# Reading a minibinder interface on a CBS domain protein

The surface this minibinder covers is mostly helical, with hydrophobic side chains lying beside a cluster of charged ones. It belongs to a CBS domain-containing protein from Gammaproteobacteria. Every structure and binding outcome here is computed, and none is an experimental measurement.

Target sequence: MTLNDVLRNKPDGVITVPASTDLLEAIHTMCDRKVGALLVKSEDDKLLGIATERDILRYCSANKGQLQGAVVNDAMTRKLVVATPSTSVDEAMTLMTQHHFRHLPVLEDEVPIGMISIGDLVKAQLTDITVEATYLREYINYC

Starting binder sequence: PSPEAEEFFEIFMSGDTDFELYEALEARWRELNGGLDDPEKIEDFIDRMWFEIFEVAAQLRAELQ

Backbone model:
């Protein structure tokens, strides 16, 4: 199973915001779009980084919960590890574990075509309809 | 899996987004640790929960095949 297969089943494409976006507004976007990360682009459409749940937690902790006036640029991660559509689910999990992140942009020919979360990788392992919440719950309890 | 991982699995299977799940895990960690606000330990806990669930899901899929 590859990231291309995982992306085919996601309802939305990549979600991007400008680096100048208000941080509280970015949080609302994450909640509304039900995503744990946003790609950050410049006004020239250059990929600048990623803003994740982890980035927000670290920023909030460092600022004693004060987010008013903060922008995405203040919290985002600039050094990206990315994957391709042909990257396997297992390879993607390894990258996330090795580099300590939970979101992986997928690029094809340097164009972002999607974003994969660690939750997406877990769901990919469970894509067979015979592996439902109840069945997996019974497996965990039995083992 | 650990009792914490079993609880986390239940939250994950509720169909919540990655962001909502992150918030639930963060809140749970704080409950377990008396309200301690240590973002590095919170992040380590969240990583461990995801790793445990991924391993269980992968093992289950392998056994069904």
């Amino acid at each position: 199973m590859t990231l291309n297969d995982v992306l085919r089943n996601k309802p939305d494409g990549v979600i991007t915001v400008p680096a100048s976006t208000d941080l509280l507004e970015a949080i609302h976007t994450m909640c509304d779009r039900k995503v744990g990360a946003l790609l950050v682009k410049s006004e020239d459409d250059k990929l600048l980084g990623i803003a994740t749940e982890r980035d927000i937690l670290r920023y909030c902790s460092a600022n004693k919960g004060q987010l008013q006036g903060a922008v995405v640029n203040d919290a985002m991660t600039r050094k990206l590890v990315v994957a391709t559509p042909s990257t396997s689910v297992d390879e993607a999990m390894t990258l996330m574990t090795q580099h300590h992140f939970r979101h992986l942009p997928v690029l094809e020919d340097e164009v972002p075509i999607g974003m994969i979360s660690i939750g997406d990788l877990v769901k990919a392992q469970l894509t067979d309809i015979t592996v439902e919440a109840t069945y997996l719950r019974e497996y965990i309890n039995y083992c | 899996p650990s009792p914490e991982a079993e609880e986390f699995f239940e939250i994950f299977m509720s169909g919540d987004t990655d962001f909502e799940l992150y918030e639930a895990l963060e809140a749970r960690w704080r409950e377990l640790n008396g309200g301690l606000d240590d973002p590095e330990k919170i992040e380590d806990f969240i990583d461990r929960m995801w790793f445990e669930i991924f391993e269980v899901a992968a093992q289950l899929r392998a056994e069904l095949q």

The binder has three helices and 65 residues. Substitutions are always in the binder. Residues numbered above 65 belong to the target, and lower-numbered target residues are marked as such. Each trial is compared with the parent, the best design so far, and a superior result means better predicted binding.

## Trial 1

Q: What happens with proline in place of Tyr22, in helix 2?

A: The variant is level by the score, and the parent stays. Tyr22 lies against target Glu53, whereas proline finds no lasting partner. Binder Glu40 also loses its salt bridge to target Arg58, so neither contact appears essential.

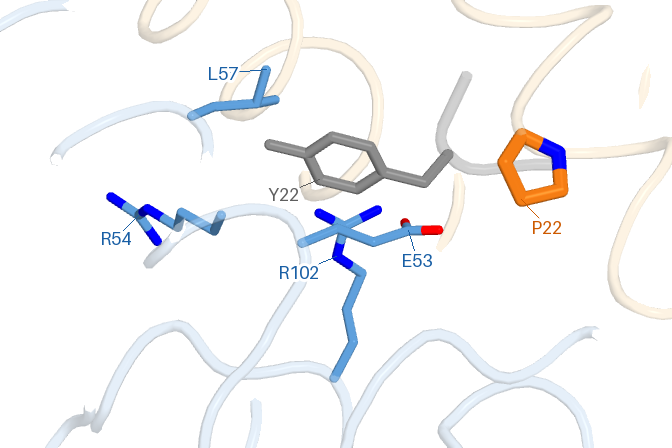
Proline (orange) in place of Tyr22 (gray), with target Glu53, Arg54, Leu57 and Arg102 in blue. Each close-up shows one of several predicted models, with close polar atoms joined by dashes; the text goes by what most predictions agree on, which may be fewer bonds.

## Trial 2

Q: How does methionine in place of Phe54, in helix 3, fare?

A: By the score it is about equal, and it is not kept. The ring touches Met93, Leu121, Val122 and Gln125. Methionine retains Met93 and Val122 and adds Ile118, suggesting that a flexible nonpolar chain can serve this hydrophobic patch too.

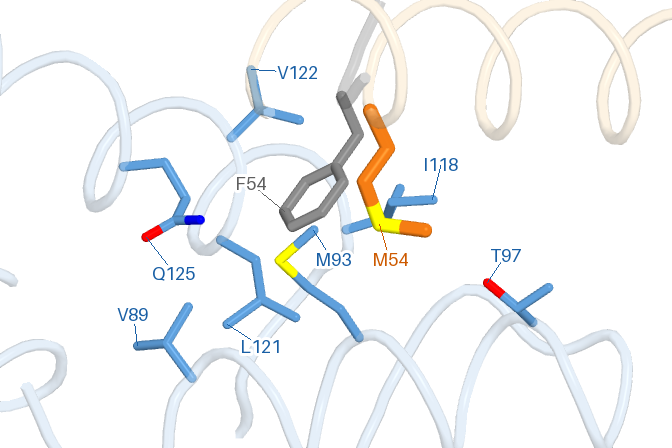
Methionine in place of Phe54, with target Met93, Ile118, Leu121 and Val122.

## Trial 3

Q: What about tyrosine in place of Asp18, in helix 2, together with glutamate in place of Phe54?

A: The pair is far inferior by the score, and the binder cannot be placed reliably. In the parent, Asp18 hydrogen-bonds to Ser117 and Phe54 covers the hydrophobic patch. Losing that bond or burying a charge could each be costly, and the trial does not separate them.

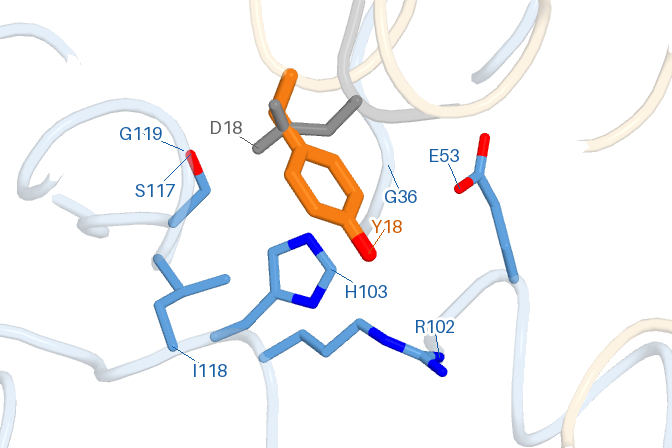
Tyrosine in place of Asp18, with target Arg102, Ser117 and Gly119.

## Trial 4

Q: Where does proline in place of Phe54 leave the design?

A: It roughly ties by the score, so the parent stands. Proline touches Met93, Ile118 and Val122, as methionine does. Binder Asp47 gains a hydrogen bond to His100, and binder Phe51 meets His100 and Phe101. These gains may offset the smaller side chain and the strain proline usually puts on a helix.

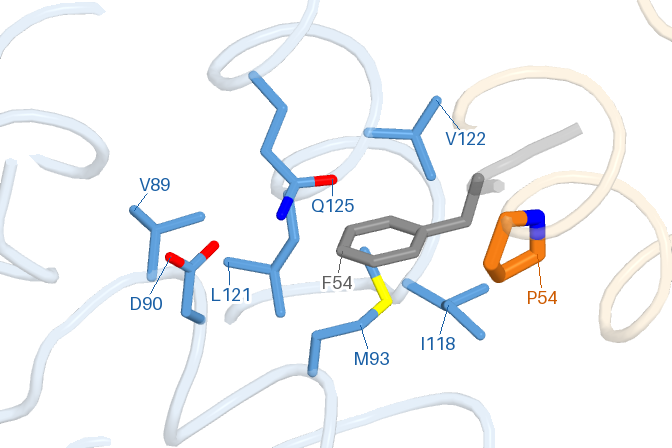
Proline in place of Phe54, with target Met93, Ile118 and Val122.

## Trial 5

Q: What follows from tyrosine in place of Phe12, in helix 1?

A: This design is far superior by the score and becomes the parent. The ring still rests on Val122 and Lys123, but now the side chain also touches Gly119 and hydrogen-bonds to its backbone. Glycine leaves its backbone accessible, so the added hydroxyl plausibly fixes the ring's position without sacrificing packing. Binder Asp18 also no longer sits close to the like charge of Asp120.

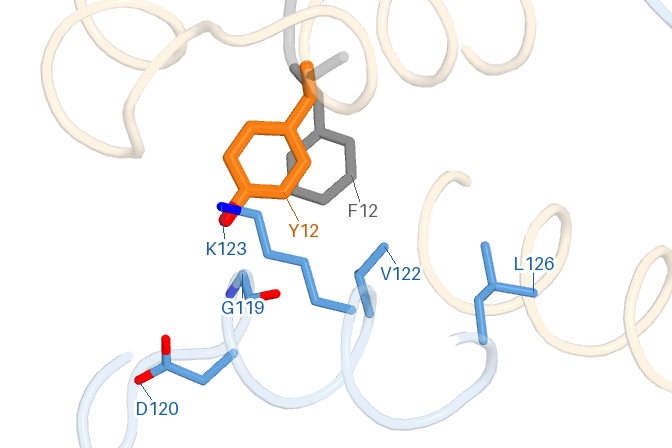
Tyrosine in place of Phe12, with target Gly119, Val122 and Lys123.

## Trial 6

Q: How do glutamine in place of Ile46 and histidine in place of Leu64, both in helix 3, compare with the parent?

A: They are inferior by the score and are dropped. Glutamine exchanges isoleucine's packing against Arg102 for a hydrogen bond, while binder Glu43 loses its salt bridge to that arginine. His64 reaches Ile129, where leucine has no regular partner. The disturbance around Arg102 may outweigh that gain, though either substitution could be responsible.

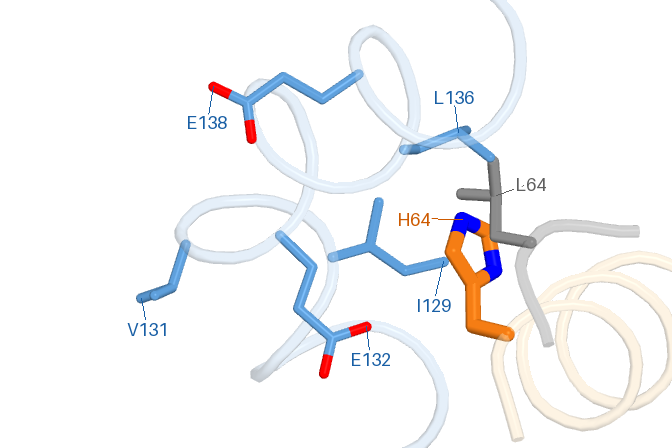
Histidine in place of Leu64, with target Ile129, Val131 and Glu132.

## Trial 7

Q: What does leucine in place of Phe54 do?

A: It is far inferior by the score. Leucine keeps Met93, Leu121 and Val122 and adds Ile118, but gives up the parent's contacts with Val89 and Gln125. In helix 1, Tyr12 stops packing against Gly119, and Phe9 and Met13 leave Leu126. Since methionine and proline are tolerated in the starting design, this wider rearrangement seems a likelier cause than loss of the ring itself.

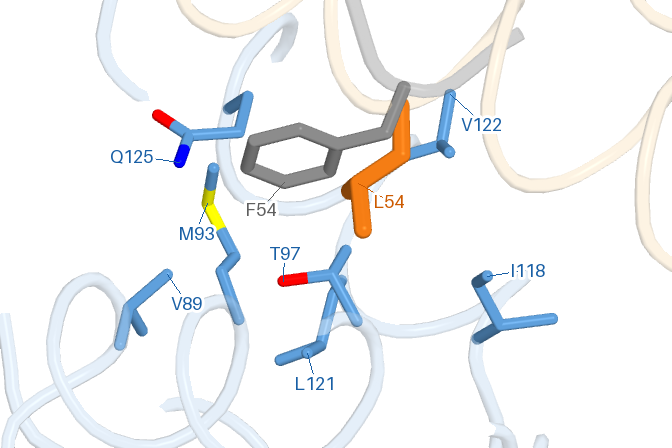
Leucine in place of Phe54, with target Val89, Met93, Ile118 and Gln125.

## Trial 8

Q: What if helix 1 carries phenylalanine in place of Glu10 and methionine in place of Tyr12?

A: The result is far inferior by the score, with no dependable bound arrangement. Glu10 has no stable target partner in the parent, whereas Tyr12 makes a backbone hydrogen bond that methionine cannot reproduce. That points toward position 12 without clearing position 10.

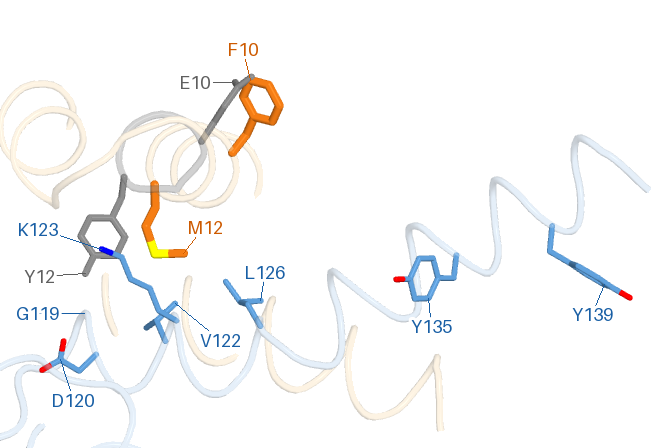
Methionine in place of Tyr12 and phenylalanine in place of Glu10, with target Gly119, Val122, Lys123 and Tyr135.

## Trial 9

Q: How does aspartate in place of Glu43, in helix 3, turn out?

A: By the score it is inferior. Aspartate keeps the salt bridges to target Arg54 and Arg102 and adds one to target Arg58, but no longer rests against target Leu57. Glutamate's extra methylene may offer reach and packing worth more than another charge pair.

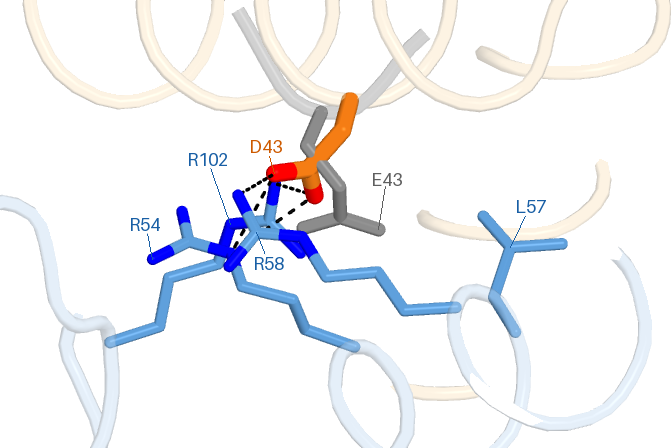
Aspartate in place of Glu43, with target Arg54, Leu57, Arg58 and Arg102.

## Trial 10

Q: What comes of tyrosine in place of Trp50 and threonine in place of Phe51, midway along helix 3?

A: The variant is far inferior by the score, and its position on the target is uncertain. Trp50 spans Arg102, Ile118, Gly119 and Val122, while Phe51 covers Met93, Met96, Thr97 and Ile118. Shrinking both probably strips much of the nonpolar surface from the interface's centre, though the share of each is unknown.

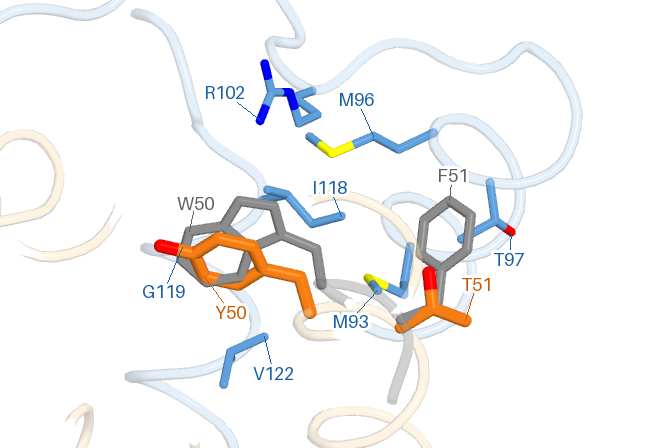
Tyrosine in place of Trp50 and threonine in place of Phe51, with target Met93, Met96, Arg102 and Ile118.

## Trial 11

Q: What is the effect of arginine in place of Glu26, in helix 2?

A: The charge reversal is far inferior by the score. Glutamate only grazes target Leu57 and arginine only grazes target Glu53, so local contacts explain little. Farther away, binder Tyr12 loses packing against Gly119 and Lys123, and binder Phe9 trades Leu126 for Leu136. The cost may lie in how helix 1 sits.

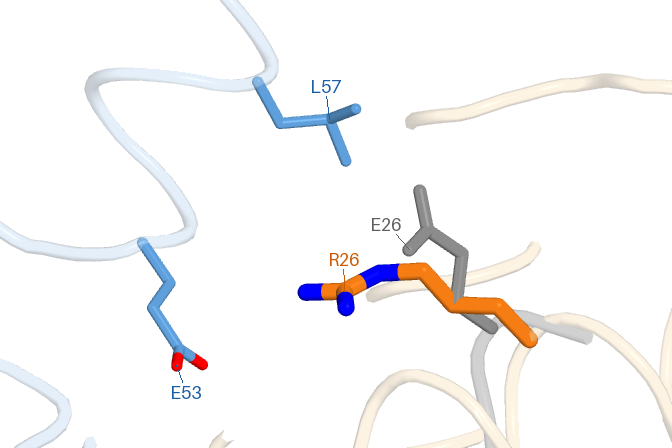
Arginine in place of Glu26, with target Glu53 and Leu57.

## Trial 12

Q: What about lysine in place of Glu26, together with arginine in place of Leu60 in helix 3?

A: The pair is superior by the score, and both join Tyr12 in the parent. Lysine, like glutamate, merely brushes target Leu57. Arg60 gives up leucine's packing on Leu126 and just reaches Tyr135. These contacts do not explain the gain, and neither substitution can be credited alone. Positive charge at position 26 is evidently not always ruinous.

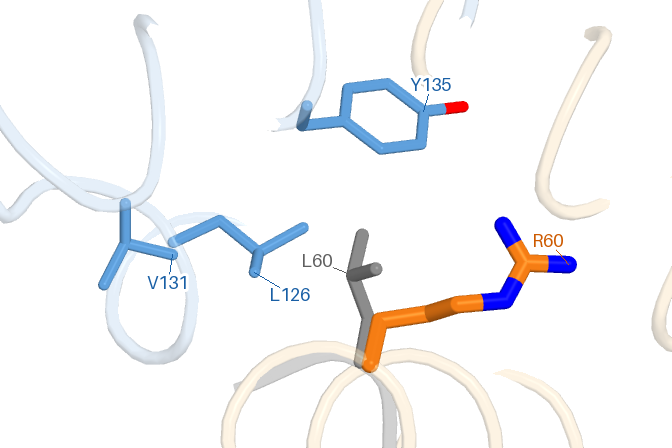
Arginine in place of Leu60, with target Leu126, Val131 and Tyr135.

## Trial 13

Q: How does glutamine in place of Ile46 fare alone?

A: It is inferior by the score. Packing on Arg102 again becomes a hydrogen bond, and binder Tyr22, Pro39 and Glu40 lose their respective contacts with target Glu53, Leu57 and Arg58. An amide must shed water to bond at an interface, so the exchange may bring little return. That reading also fits trial 6.

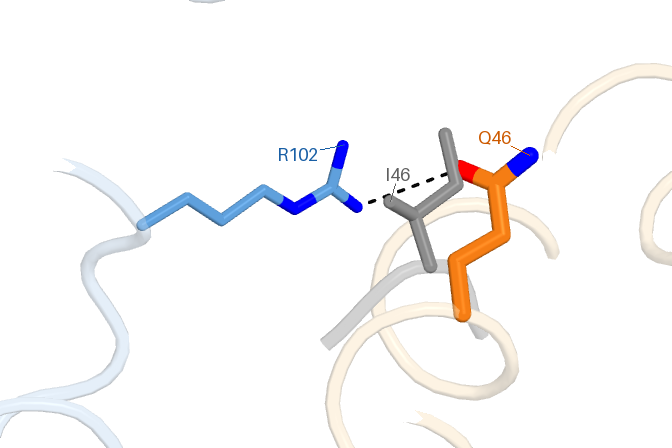
Glutamine in place of Ile46, with target Arg102.

## Trial 14

Q: What if helix 3 has leucine in place of Phe54 and glutamine in place of Arg61?

A: By the score this is far inferior, and no trustworthy pose emerges. Both original residues engage Gln125, Phe54 by packing and Arg61 by a hydrogen bond to its backbone. Changing them together may loosen this end of the helix, although leucine alone is very costly in trial 7.

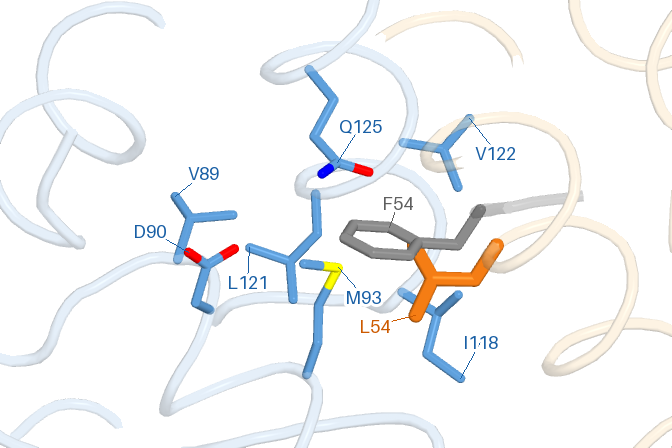
Leucine in place of Phe54, with target Val89, Met93, Leu121 and Gln125.

## Trial 15

Q: Where does lysine in place of Ala57, in helix 3, leave the design?

A: It is far inferior by the score, without a reliable placement. Alanine's methyl group sits against Gln125, and a long, charged side chain probably cannot fit where the helices approach so closely.

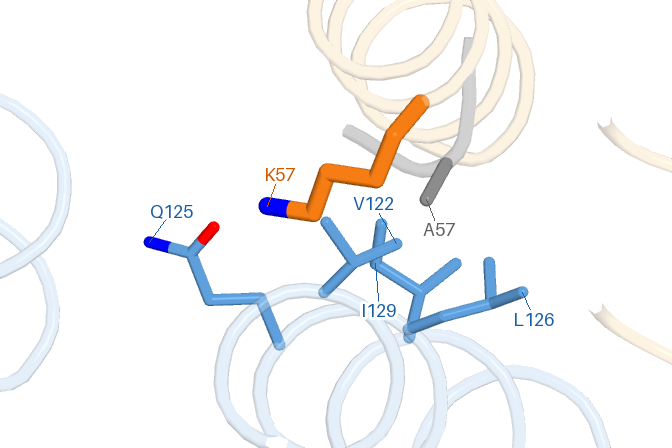
Lysine in place of Ala57, with target Val122, Gln125 and Leu126.

## Trial 16

Q: What happens with aspartate in place of Tyr22?

A: The design is superior by the score and becomes the parent. Tyrosine's packing on target Glu53 and Arg102 disappears, and aspartate lies near the like charge of that glutamate, which ought to be unfavorable.

However, the whole binder shifts. Its Met13 now touches Lys123, and its Asp16 gains a backbone hydrogen bond with the same lysine. Binder Glu40 and Glu43 lose salt bridges to target Arg58 and Arg54, and binder Ile46 leaves Arg102. The benefit probably comes from this new seating, since removing the ring with proline brings no gain in trial 1.

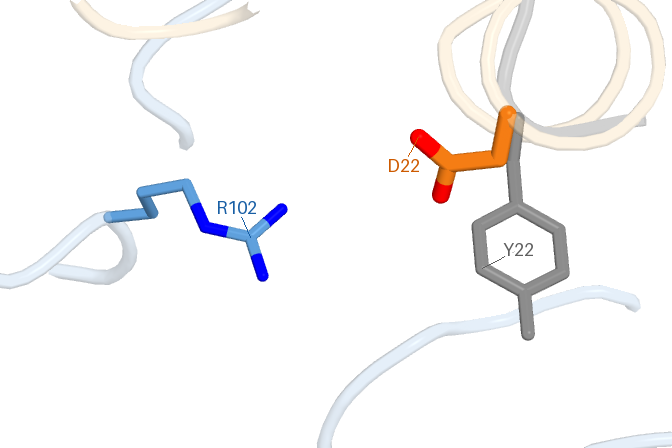
Aspartate in place of Tyr22, with the old binder laid onto the new pose and target Arg102 drawn.

## Trial 17

Q: What does leucine in place of Phe54 do in this parent?

A: Here it is superior by the score, and it is carried forward. Both side chains touch Met93, Ile118, Leu121 and Val122, so leucine has no Val89 or Gln125 contact to forfeit. Binder Phe51 gains Thr97, and binder Arg61 forms a salt bridge with Asp128. The contrast with trial 7 suggests that the best shape for this patch depends on the pose.

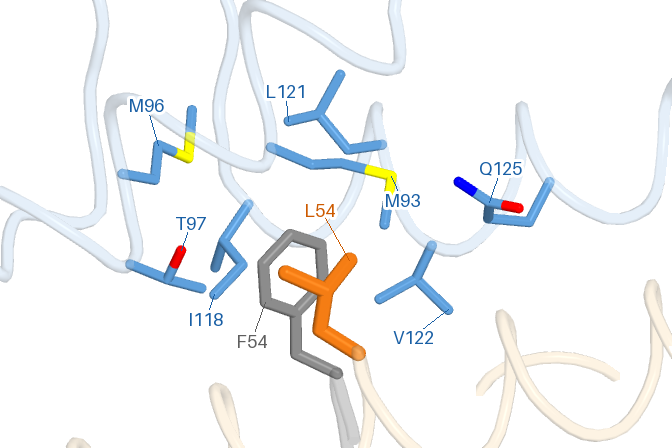
Leucine in place of Phe54, with target Met93, Ile118, Leu121 and Val122.

## Trial 18

Q: How does valine in place of Ile53, in helix 3, compare?

A: The two are about even by the score, and isoleucine stays. Both branched side chains rest on Val122, so the extra carbon seems dispensable. A new contact between binder Gln65 and Ile129 brings no evident benefit.

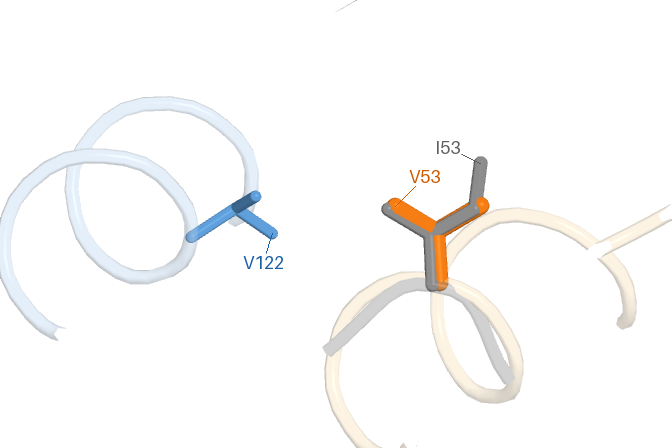
Valine in place of Ile53, with target Val122.

## Trial 19

Q: What follows from alanine in place of Asp44, in helix 3?

A: The design is essentially unchanged by the score, and the parent is retained. Alanine loses the salt bridge to target Arg54 and finds no regular partner. Binder Asp47 takes up that arginine, which may compensate.

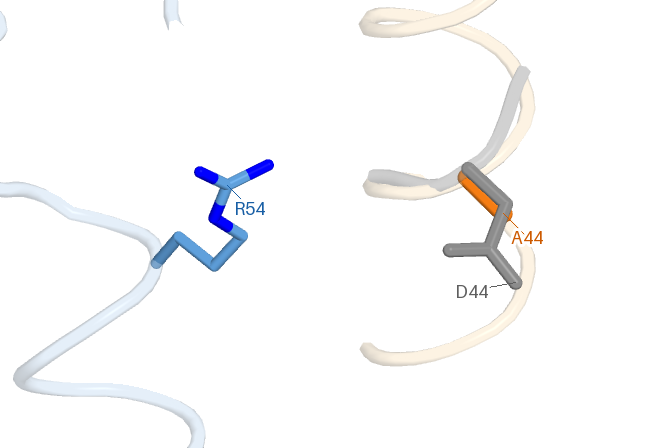
Alanine in place of Asp44, with target Arg54.

## The resulting design

The best design is that of trial 17, far superior to the start by the score and with a confidently predicted interface. It carries Tyr12, Asp22, Lys26, Leu54 and Arg60.

Final binder sequence: PSPEAEEFFEIYMSGDTDFELDEALKARWRELNGGLDDPEKIEDFIDRMWFEILEVAAQRRAELQ

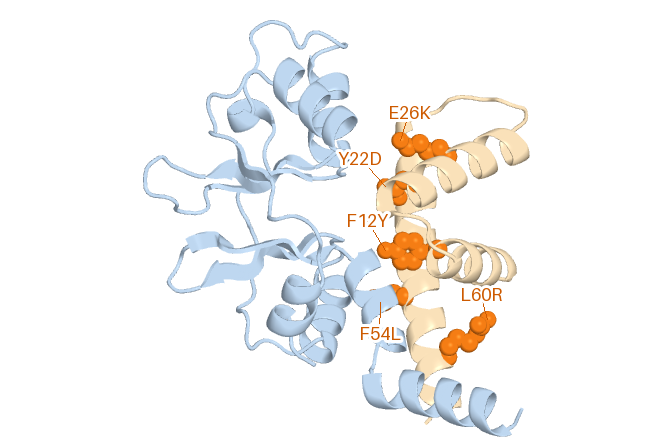
The whole final complex, with the target pale blue, the binder pale orange and the side chains that differ from the start as orange spheres.

## What this target wants from a binder

In helix 1, the predictions favor tyrosine at position 12, which combines packing on Val122 and Lys123 with a hydrogen bond to the Gly119 backbone. Binder Phe9 and Met13 support it by covering Leu126.

In helix 3, they favor a nonpolar face, with large aromatics at positions 50 and 51, isoleucine or valine at 53, and a small residue at 57. Position 54 suits a hydrophobic side chain matched to the pose, leucine in the final one.

Polar contacts surround this core. Binder Glu43 and Asp47 pair with Arg102, Asp18 bonds to Ser117, and Arg61 pairs with Asp128. Binder Asp22 is also favored, as are Lys26 and Arg60 together, though their direct contacts do not show why.

The predictions argue against shrinking both central aromatics, shortening Glu43, or placing glutamine at 46, lysine at 57 or arginine at 26. Charge at 54 is suspect, though tested only in a pair. An extra hydrogen bond or salt bridge does not ensure better predicted binding when packing is lost, and a substitution deserves a fresh test whenever the pose changes.